The binder in this study, a nanobody, covers one face of a helix and the neighboring loops and strands of its target, a winged helix family transcriptional regulator from the Terrabacteria group. This surface mixes hydrophobic side chains with charged ones. All structures and outcomes here come from a computer model, so real binding may differ.

Target sequence: MPVELTYKEFELLRFMAARPGKVFTRETLLEQVWGYDYFGGARTVDVHIRRIRSKIEREGRTYIRTVRGVGYIFEPLENPDPHLAGGDPAPKGPSH

Starting nanobody: QVQLQESGGGLVQPGGSLRLSCAASGFTSGYSIEYWVRQAPEKGLEWVSTISDDGSYKYYADSVKGRFTVSRDNAKNTLYLQMNSLKPEDAAQYYCAKLVFYASRTVSFYRGQGTQVTVSS

Predicted complex (target, then binder):
């Protein structure tokens, strides 16, 4: 089923998806997607990431991973355990 | 609508090689990202490799870096995964997937049914 995104949601997702596996800081994403002269803060990126996730990460699919303290990475997974996808591969540690 | 069909799986000895193919059928008019994921029994889905639409960016999970090579043939609309130096932990069902970005600002997700890779011993 196609998913409709706003202009900036689409541009942000396309930017990251074109460069999968690369970690981007919020500041880099702000500059690359909104431009150097954008006066909003880096939390604009966080809000858009949340909105994108709510629209495309349905039915156990995840595409964007938060790299804590660093930024975001596009890393498509289907039906993952979110805690395993968070980079902690503990073999017997499902959080739910 | 888009359909993806994986092939090339099979049984191989440790240290051996296989080449997986993913033939895409159906029309897409947008920018796309193609990738490989895999699932071993009782495990979650693991990202393996991604290639950009024009082939200029290739990314690999650390667990396969240096052993696997992703490529595509745009004339055949086919994605490949060359797997060398295979290990028992590479045994899994391998899926190709496609993410398409349309000019209407819609995004569509496609995945094939998968092909099984088994590494003996």
């Amino acid at each position: 089923m196609p998913v409709e995104l706003t202009y900036k949601e689409f541009e942000l997702l396309r930017f990251m998806a074109a460069r999968p596996g690369k970690v981007f800081t919020r500041e880099t994403l702000l500059e690359q997607v909104w431009g150097y002269d954008y006066f909003g803060g880096a939390r604009t990126v966080d809000v858009h990431i949340r909105r994108i996730r709510s629209k495309i990460e349905r039915e156990g699919r995840t595409y964007i991973r938060t790299v804590r303290g660093v930024g975001y990475i596009f890393e498509p997974l289907e039906n993952p355990d979110p805690h395993l996808a968070g980079g902690d591969p503990a073999p017997k540690g499902p959080s739910h | 609508q888009v359909q993806l069909q994986e092939s090339g799986g099979g049984l191989v000895q440790p240290g051996g090689s296989l080449r997986l193919s993913c033939a895409a059928s159906g029309f897409t008019s947008g920018y796309s990202i193609e990738y490989w994921v895999r699932q071993a029994p009782e495990k979650g889905l693991e990202w393996v490799s991604t290639i950009s639409d024009d082939g200029s960016y290739k990314y690999y999970a650390d667990s396969v870096k240096g052993r696997f090579t992703v490529s595509r043939d745009n004339a055949k609309n086919t994605l490949y995964l060359q797997m060398n130096s295979l290990k028992p932990e590479d045994a899994a069902q391998y899926y190709c997937a496609k993410l398409v970005f349309y000019a209407s600002r819609t995004v569509s997700f496609y995945r094939g049914q998968g092909t099984q890779v088994t590494v003996s011993s």

Residues are numbered sequentially along each chain, not by an antibody scheme. All three nanobody binding loops (CDR1, CDR2 and CDR3) meet the target, as does part of the framework. Every swap is in the binder, and each mutant is built from and compared with the working design, the best so far.

## Mutant 1

What does Tyr35Leu/Tyr102Val do to the starting design?

Predicted binding is greatly reduced. Beforehand, binder Tyr35 rests on target Pro76, while Tyr102 only grazes target Phe10. The mutant cannot be placed reliably, but losing the Tyr35 ring is the likelier cause.

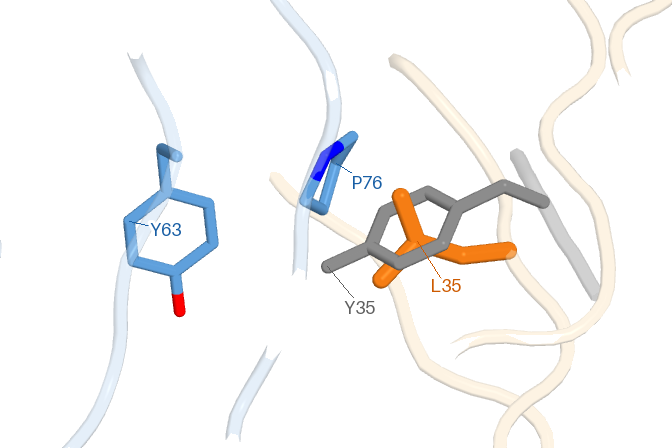
Tyr35Leu is shown with the old side chain in gray, the new one in orange, and target Tyr63 and Pro76 in blue. The close-ups each come from a single predicted structure, whose polar contacts are dashed; only those that persist from model to model count as bonds in the text.

## Mutant 2

How does Ile33Lys/Tyr59Phe fare?

It is a poorer predicted binder. Ile33 in CDR1 touches target Ala17 and Ala18, whereas lysine keeps only Ala18. In CDR2, Phe59 loses the tyrosine's contacts with target Arg19 and Pro20. A charge may suit the alanine patch poorly, though either swap could be responsible.

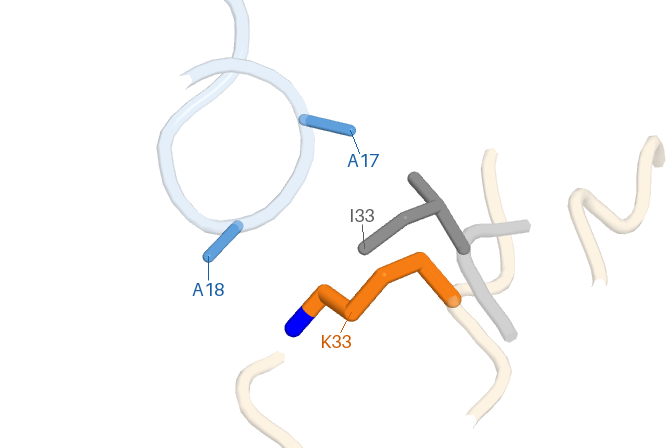
Ile33Lys is shown beside target Ala17 and Ala18.

## Mutant 3

What follows from Phe101Ala/Phe109Met?

The modelled interface deteriorates sharply, leaving no dependable pose. In the working design's CDR3, Phe101 lies against target Phe10, Leu13, Arg14 and Ala17, and Phe109 against target Tyr63. Alanine is probably too small to cover that helix patch, although neither swap is tested alone.

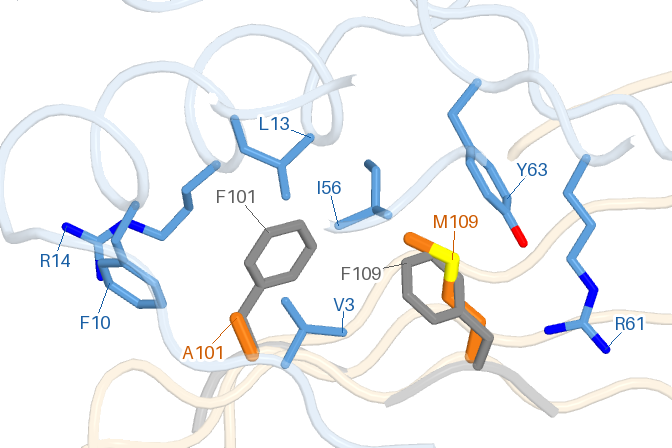
Phe101Ala/Phe109Met appears with target Phe10, Leu13, Arg14 and Tyr63.

## Mutant 4

Does Tyr59Met/Tyr102Val make a difference?

Predicted binding is essentially unchanged, and the swaps are not kept. Tyr59 sits against target Arg19 and Pro20, while methionine merely brushes Pro20 and Gly21. Val102, like the tyrosine, grazes target Phe10. Neither ring seems essential, which points toward Tyr35Leu as the problem in mutant 1.

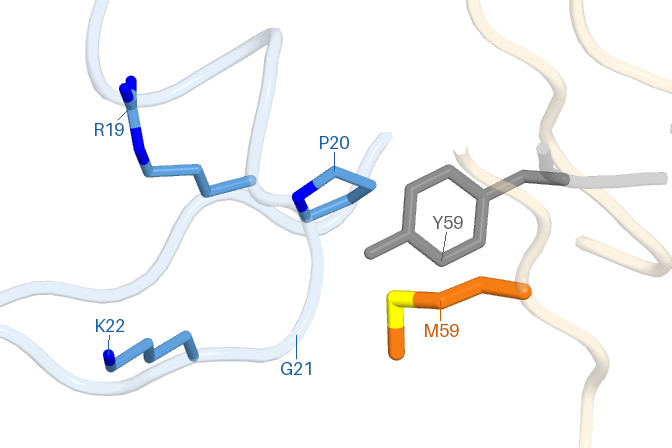
Tyr59Met is drawn with target Arg19, Pro20, Gly21 and Lys22.

## Mutant 5

What is the effect of Tyr59Asp/Phe101Asn/Tyr102Leu/Ser108Gly?

This mutant is predicted to bind far worse, and its placement is uncertain. Binder Tyr102 and Ser108 contribute little contact to begin with. Polar asparagine plausibly fails to replace Phe101 on the target helix, though a charge near target Pro20 or a flexible glycine could also hurt.

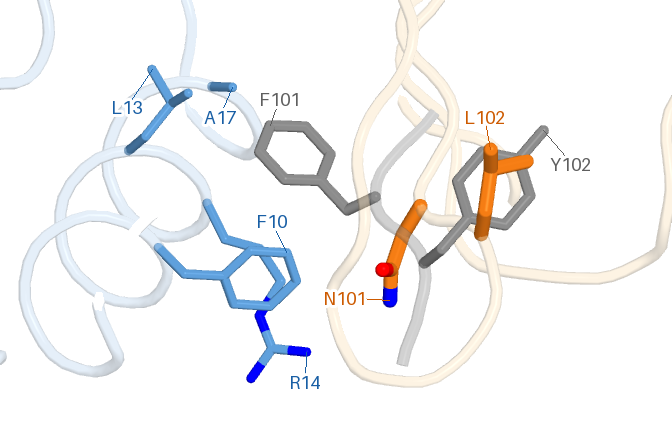
Phe101Asn/Tyr102Leu is overlaid on the earlier pose, beside target Phe10, Leu13, Arg14 and Ala17.

## Mutant 6

How does the complex respond to Tyr59His/Leu99Arg/Tyr102Phe/Phe109Ser?

The swaps are predicted to destabilize it severely. Binder Leu99 and Phe109 originally meet target Phe74 and Tyr63, respectively, and no trustworthy pose shows their replacements. Forcing charged arginine into the leucine's nonpolar site is one possible explanation.

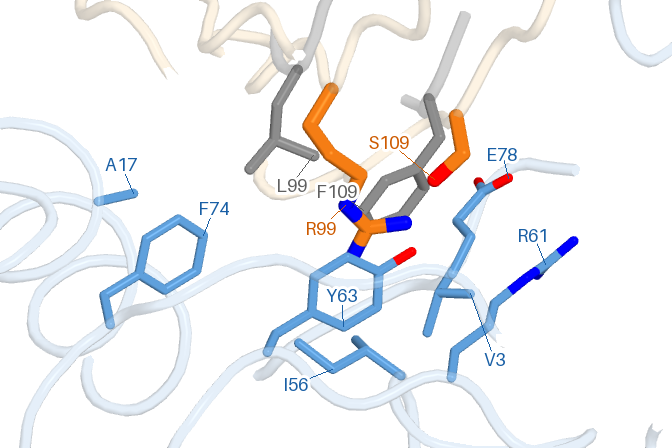
Leu99Arg/Phe109Ser appears with target Arg61, Tyr63 and Phe74.

## Mutant 7

What happens with Tyr59Met/Phe101Gln?

Predicted binding is much reduced, with no reliable pose. Since Tyr59Met is tolerated in mutant 4, suspicion falls on Phe101Gln. A polar amide is probably a poor substitute for a ring lying against target Phe10 and Leu13.

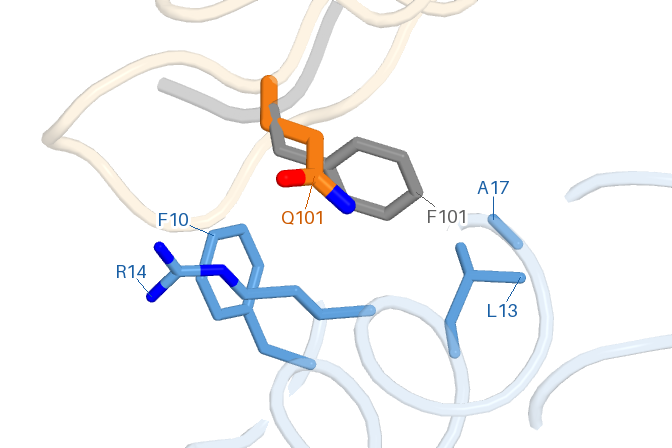
Phe101Gln is shown with target Phe10, Leu13, Arg14 and Ala17.

## Mutant 8

How does Ile33Arg/Phe101Arg/Arg105Lys/Thr106Ile compare?

It is a far poorer predicted binder, and its contacts cannot be assigned. In the working design, Arg105 makes a backbone hydrogen bond with target Leu5, and Thr106 touches target Val3 and Glu4. The likelier trouble is two arginines replacing hydrophobic contacts on the helix, near the target's own positive Arg14.

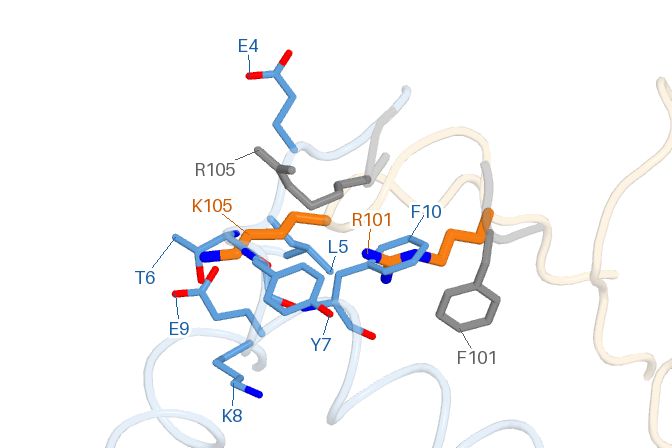
Phe101Arg/Arg105Lys is overlaid on the earlier pose, with target Glu4 through Phe10.

## Mutant 9

What comes of Tyr31Phe/Tyr102Phe/Ser108Ile/Phe109Trp?

The modelled interface deteriorates. Phe31 still meets target Arg14 and Ala18, and Trp109 still meets target Tyr63. Ile108 settles against target Pro2, while binder Thr106 trades target Glu4 for Pro2. These modest changes do not explain the result.

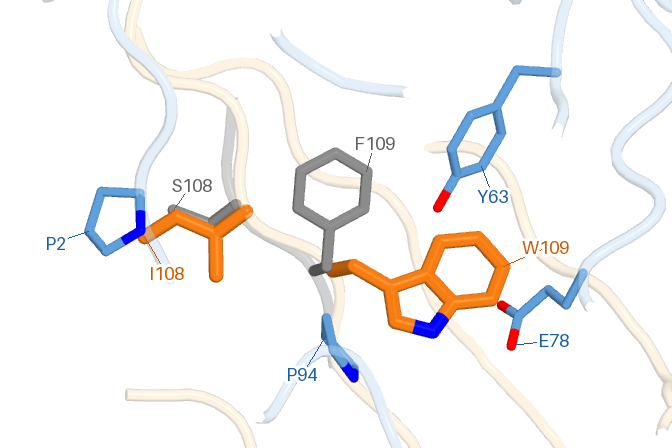
Ser108Ile/Phe109Trp appears near target Pro2 and Tyr63, with the old binder overlaid on the new pose.

## Mutant 10

Where does Leu99Pro/Phe109His lead?

The pair is predicted to destabilize the complex greatly. It replaces the side chains touching target Phe74 and Tyr63, and no credible pose emerges. Proline restricts the backbone and lacks an amide hydrogen, so it may distort the base of CDR3.

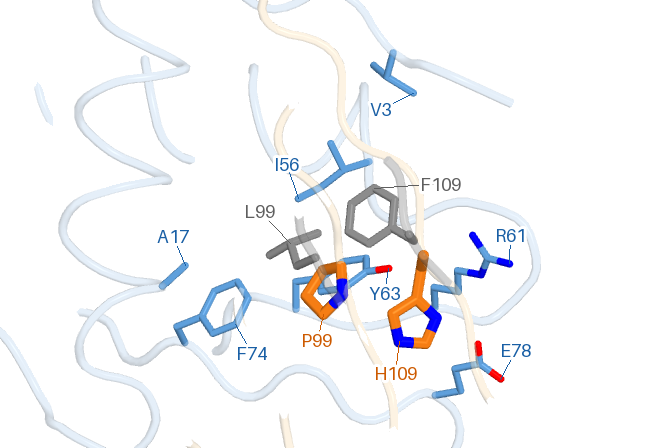
Leu99Pro/Phe109His is drawn with target Arg61, Tyr63 and Phe74.

## Mutant 11

What does Phe101Met/Ser108Gln change?

Predicted binding stays about the same, so the starting nanobody remains the working design. Met101 touches the same helix residues as phenylalanine, suggesting that a long hydrophobic chain can stand in for the ring. Gln108 reaches target Met1 and Pro2, where serine only skims Pro2. Elsewhere, gains such as a hydrogen bond from binder Tyr35 to target Tyr63 accompany losses in CDR1 and CDR2.

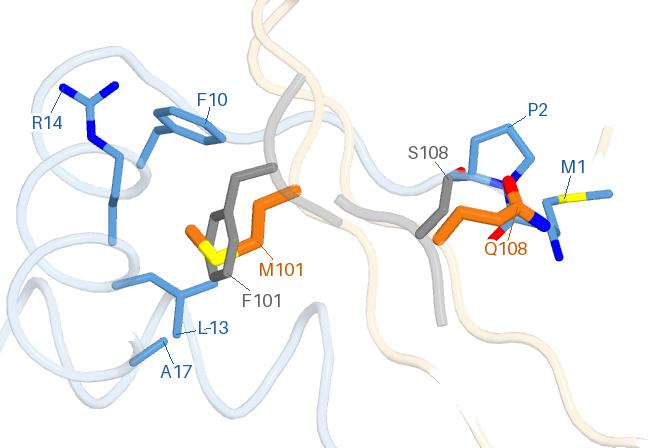
Phe101Met/Ser108Gln appears with target Met1, Pro2, Phe10 and Leu13.

## Mutant 12

How does Tyr31Trp/Ile33Val turn out?

It is a better predicted binder and becomes the working design. Trp31 keeps target Arg14 and Ala18 and adds Ala17, while Val33 retains Ala17 but gives up Ala18. Binder Tyr59 loses target Arg19. The ring and its smaller neighbor may fit the helix better together, but their contributions cannot be separated.

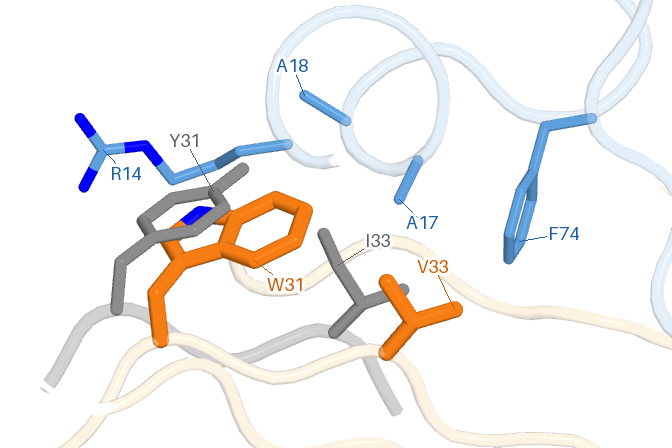
Tyr31Trp/Ile33Val is shown with target Arg14, Ala17, Ala18 and Phe74.

## Mutant 13

What results from Trp31Phe/Phe109Glu?

Predicted binding is improved, and both swaps carry forward. Phe31 preserves the tryptophan's contacts. Glu109 gives up the ring's contact with target Tyr63 for a salt bridge to target Arg61, which may outweigh repulsion from nearby target Glu78. The pose also shifts, bringing binder Val33, Ser52 and Tyr59 against target Phe74, Pro20 and Ile73, respectively, so the bridge may be only part of the reason.

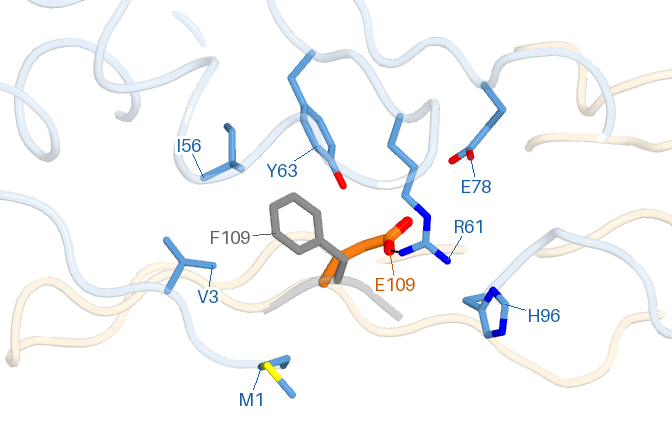
Phe109Glu is drawn with target Arg61, Tyr63 and Glu78.

## Mutant 14

How does Tyr57Arg/Val107Thr perform?

It is predicted to bind much worse and is dropped. Tyr57 lies on target Arg19 and Pro20, whereas arginine scarcely reaches target Ala18. Thr107 keeps the backbone hydrogen bond to target Val3 but loses target Leu5 and Leu13, suggesting that a hydroxyl suits this hydrophobic site poorly. Binder Tyr59 also loses target Ile73 and Glu75. Either swap could be to blame.

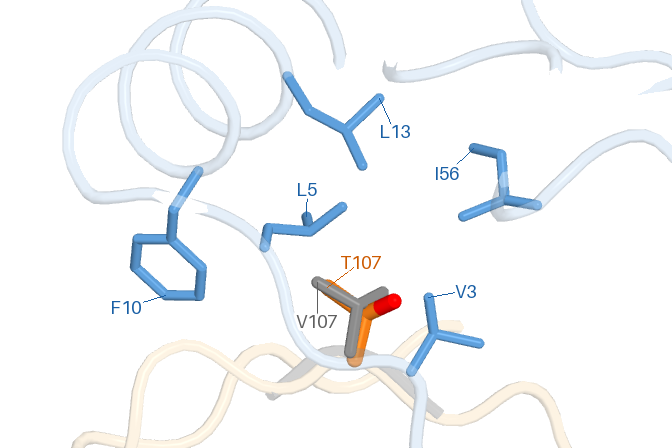
Val107Thr appears among target Val3, Leu5, Phe10 and Leu13.

## Mutant 15

What does Gly30Asn/Glu34Asp/Ser104Asp/Arg105Tyr do?

The modelled interface improves, making this the working design. Binder positions 30, 34 and 104 have no lasting target contact before or after. Tyr105, like arginine, bonds through its backbone to target Leu5 and lies against target Tyr7 and Phe10. Binder Val33 regains target Ala17 and Thr50 gains target Pro76, while Tyr59 loses target Ile73. A ring at 105 may suit its aromatic neighbors, but the contacts single out no swap.

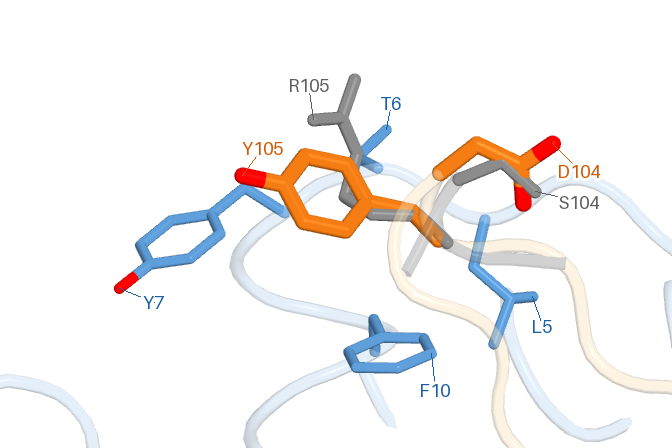
Ser104Asp/Arg105Tyr is shown with target Leu5, Thr6, Tyr7 and Phe10.

## Mutant 16

What is the outcome of Phe101Ile/Tyr102Phe?

Predicted binding is reduced, and the swaps are discarded. Ile101 keeps target Phe10, Leu13 and Arg14 but misses Ala17, while Phe102 still only grazes target Phe10. Binder Val33 and Val107 lose target Ala17 and Phe10, respectively, despite gains elsewhere. Branched isoleucine may lack the reach of phenylalanine or methionine.

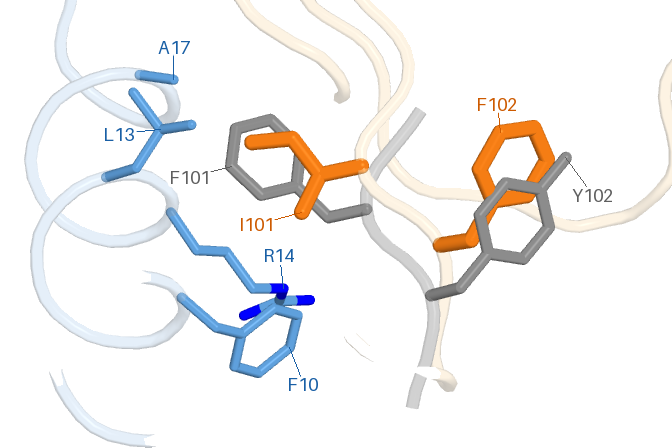
Phe101Ile/Tyr102Phe is drawn with target Phe10, Leu13, Arg14 and Ala17.

## What this target wants

The best design overall is mutant 15, a far better predicted binder than the start, with a confidently modelled interface. It carries Gly30Asn/Tyr31Phe/Ile33Val/Glu34Asp/Ser104Asp/Arg105Tyr/Phe109Glu.

Final sequence: QVQLQESGGGLVQPGGSLRLSCAASGFTSNFSVDYWVRQAPEKGLEWVSTISDDGSYKYYADSVKGRFTVSRDNAKNTLYLQMNSLKPEDAAQYYCAKLVFYADYTVSEYRGQGTQVTVSS

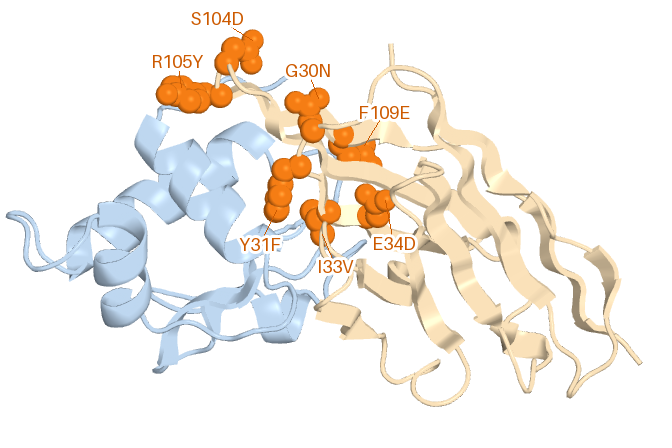
The whole complex shows the target in pale blue and the binder in pale orange, with side chains that differ from the start as orange spheres.

The predictions favor hydrophobic cover for the target helix: phenylalanine or methionine at binder position 101, and an aromatic ring at 31 beside valine at 33. They also favor CDR3 backbone pairing with target Val3 and Leu5, with tyrosine at binder position 105 and nonpolar valine at 107. Around this core, the preferred design has binder Leu99 on target Phe74, Tyr35 on target Tyr63 and Pro76, Tyr57 on target Arg19 and Pro20, and Glu109 opposite target Arg61.

Binder positions 59, 102 and 108 appear more tolerant. The predictions disfavor small or polar residues at 101, positive charges at 33 or 57, arginine or proline at 99, leucine at 35 and threonine at 107. Because every mutant combines swaps, each single-position preference remains an inference.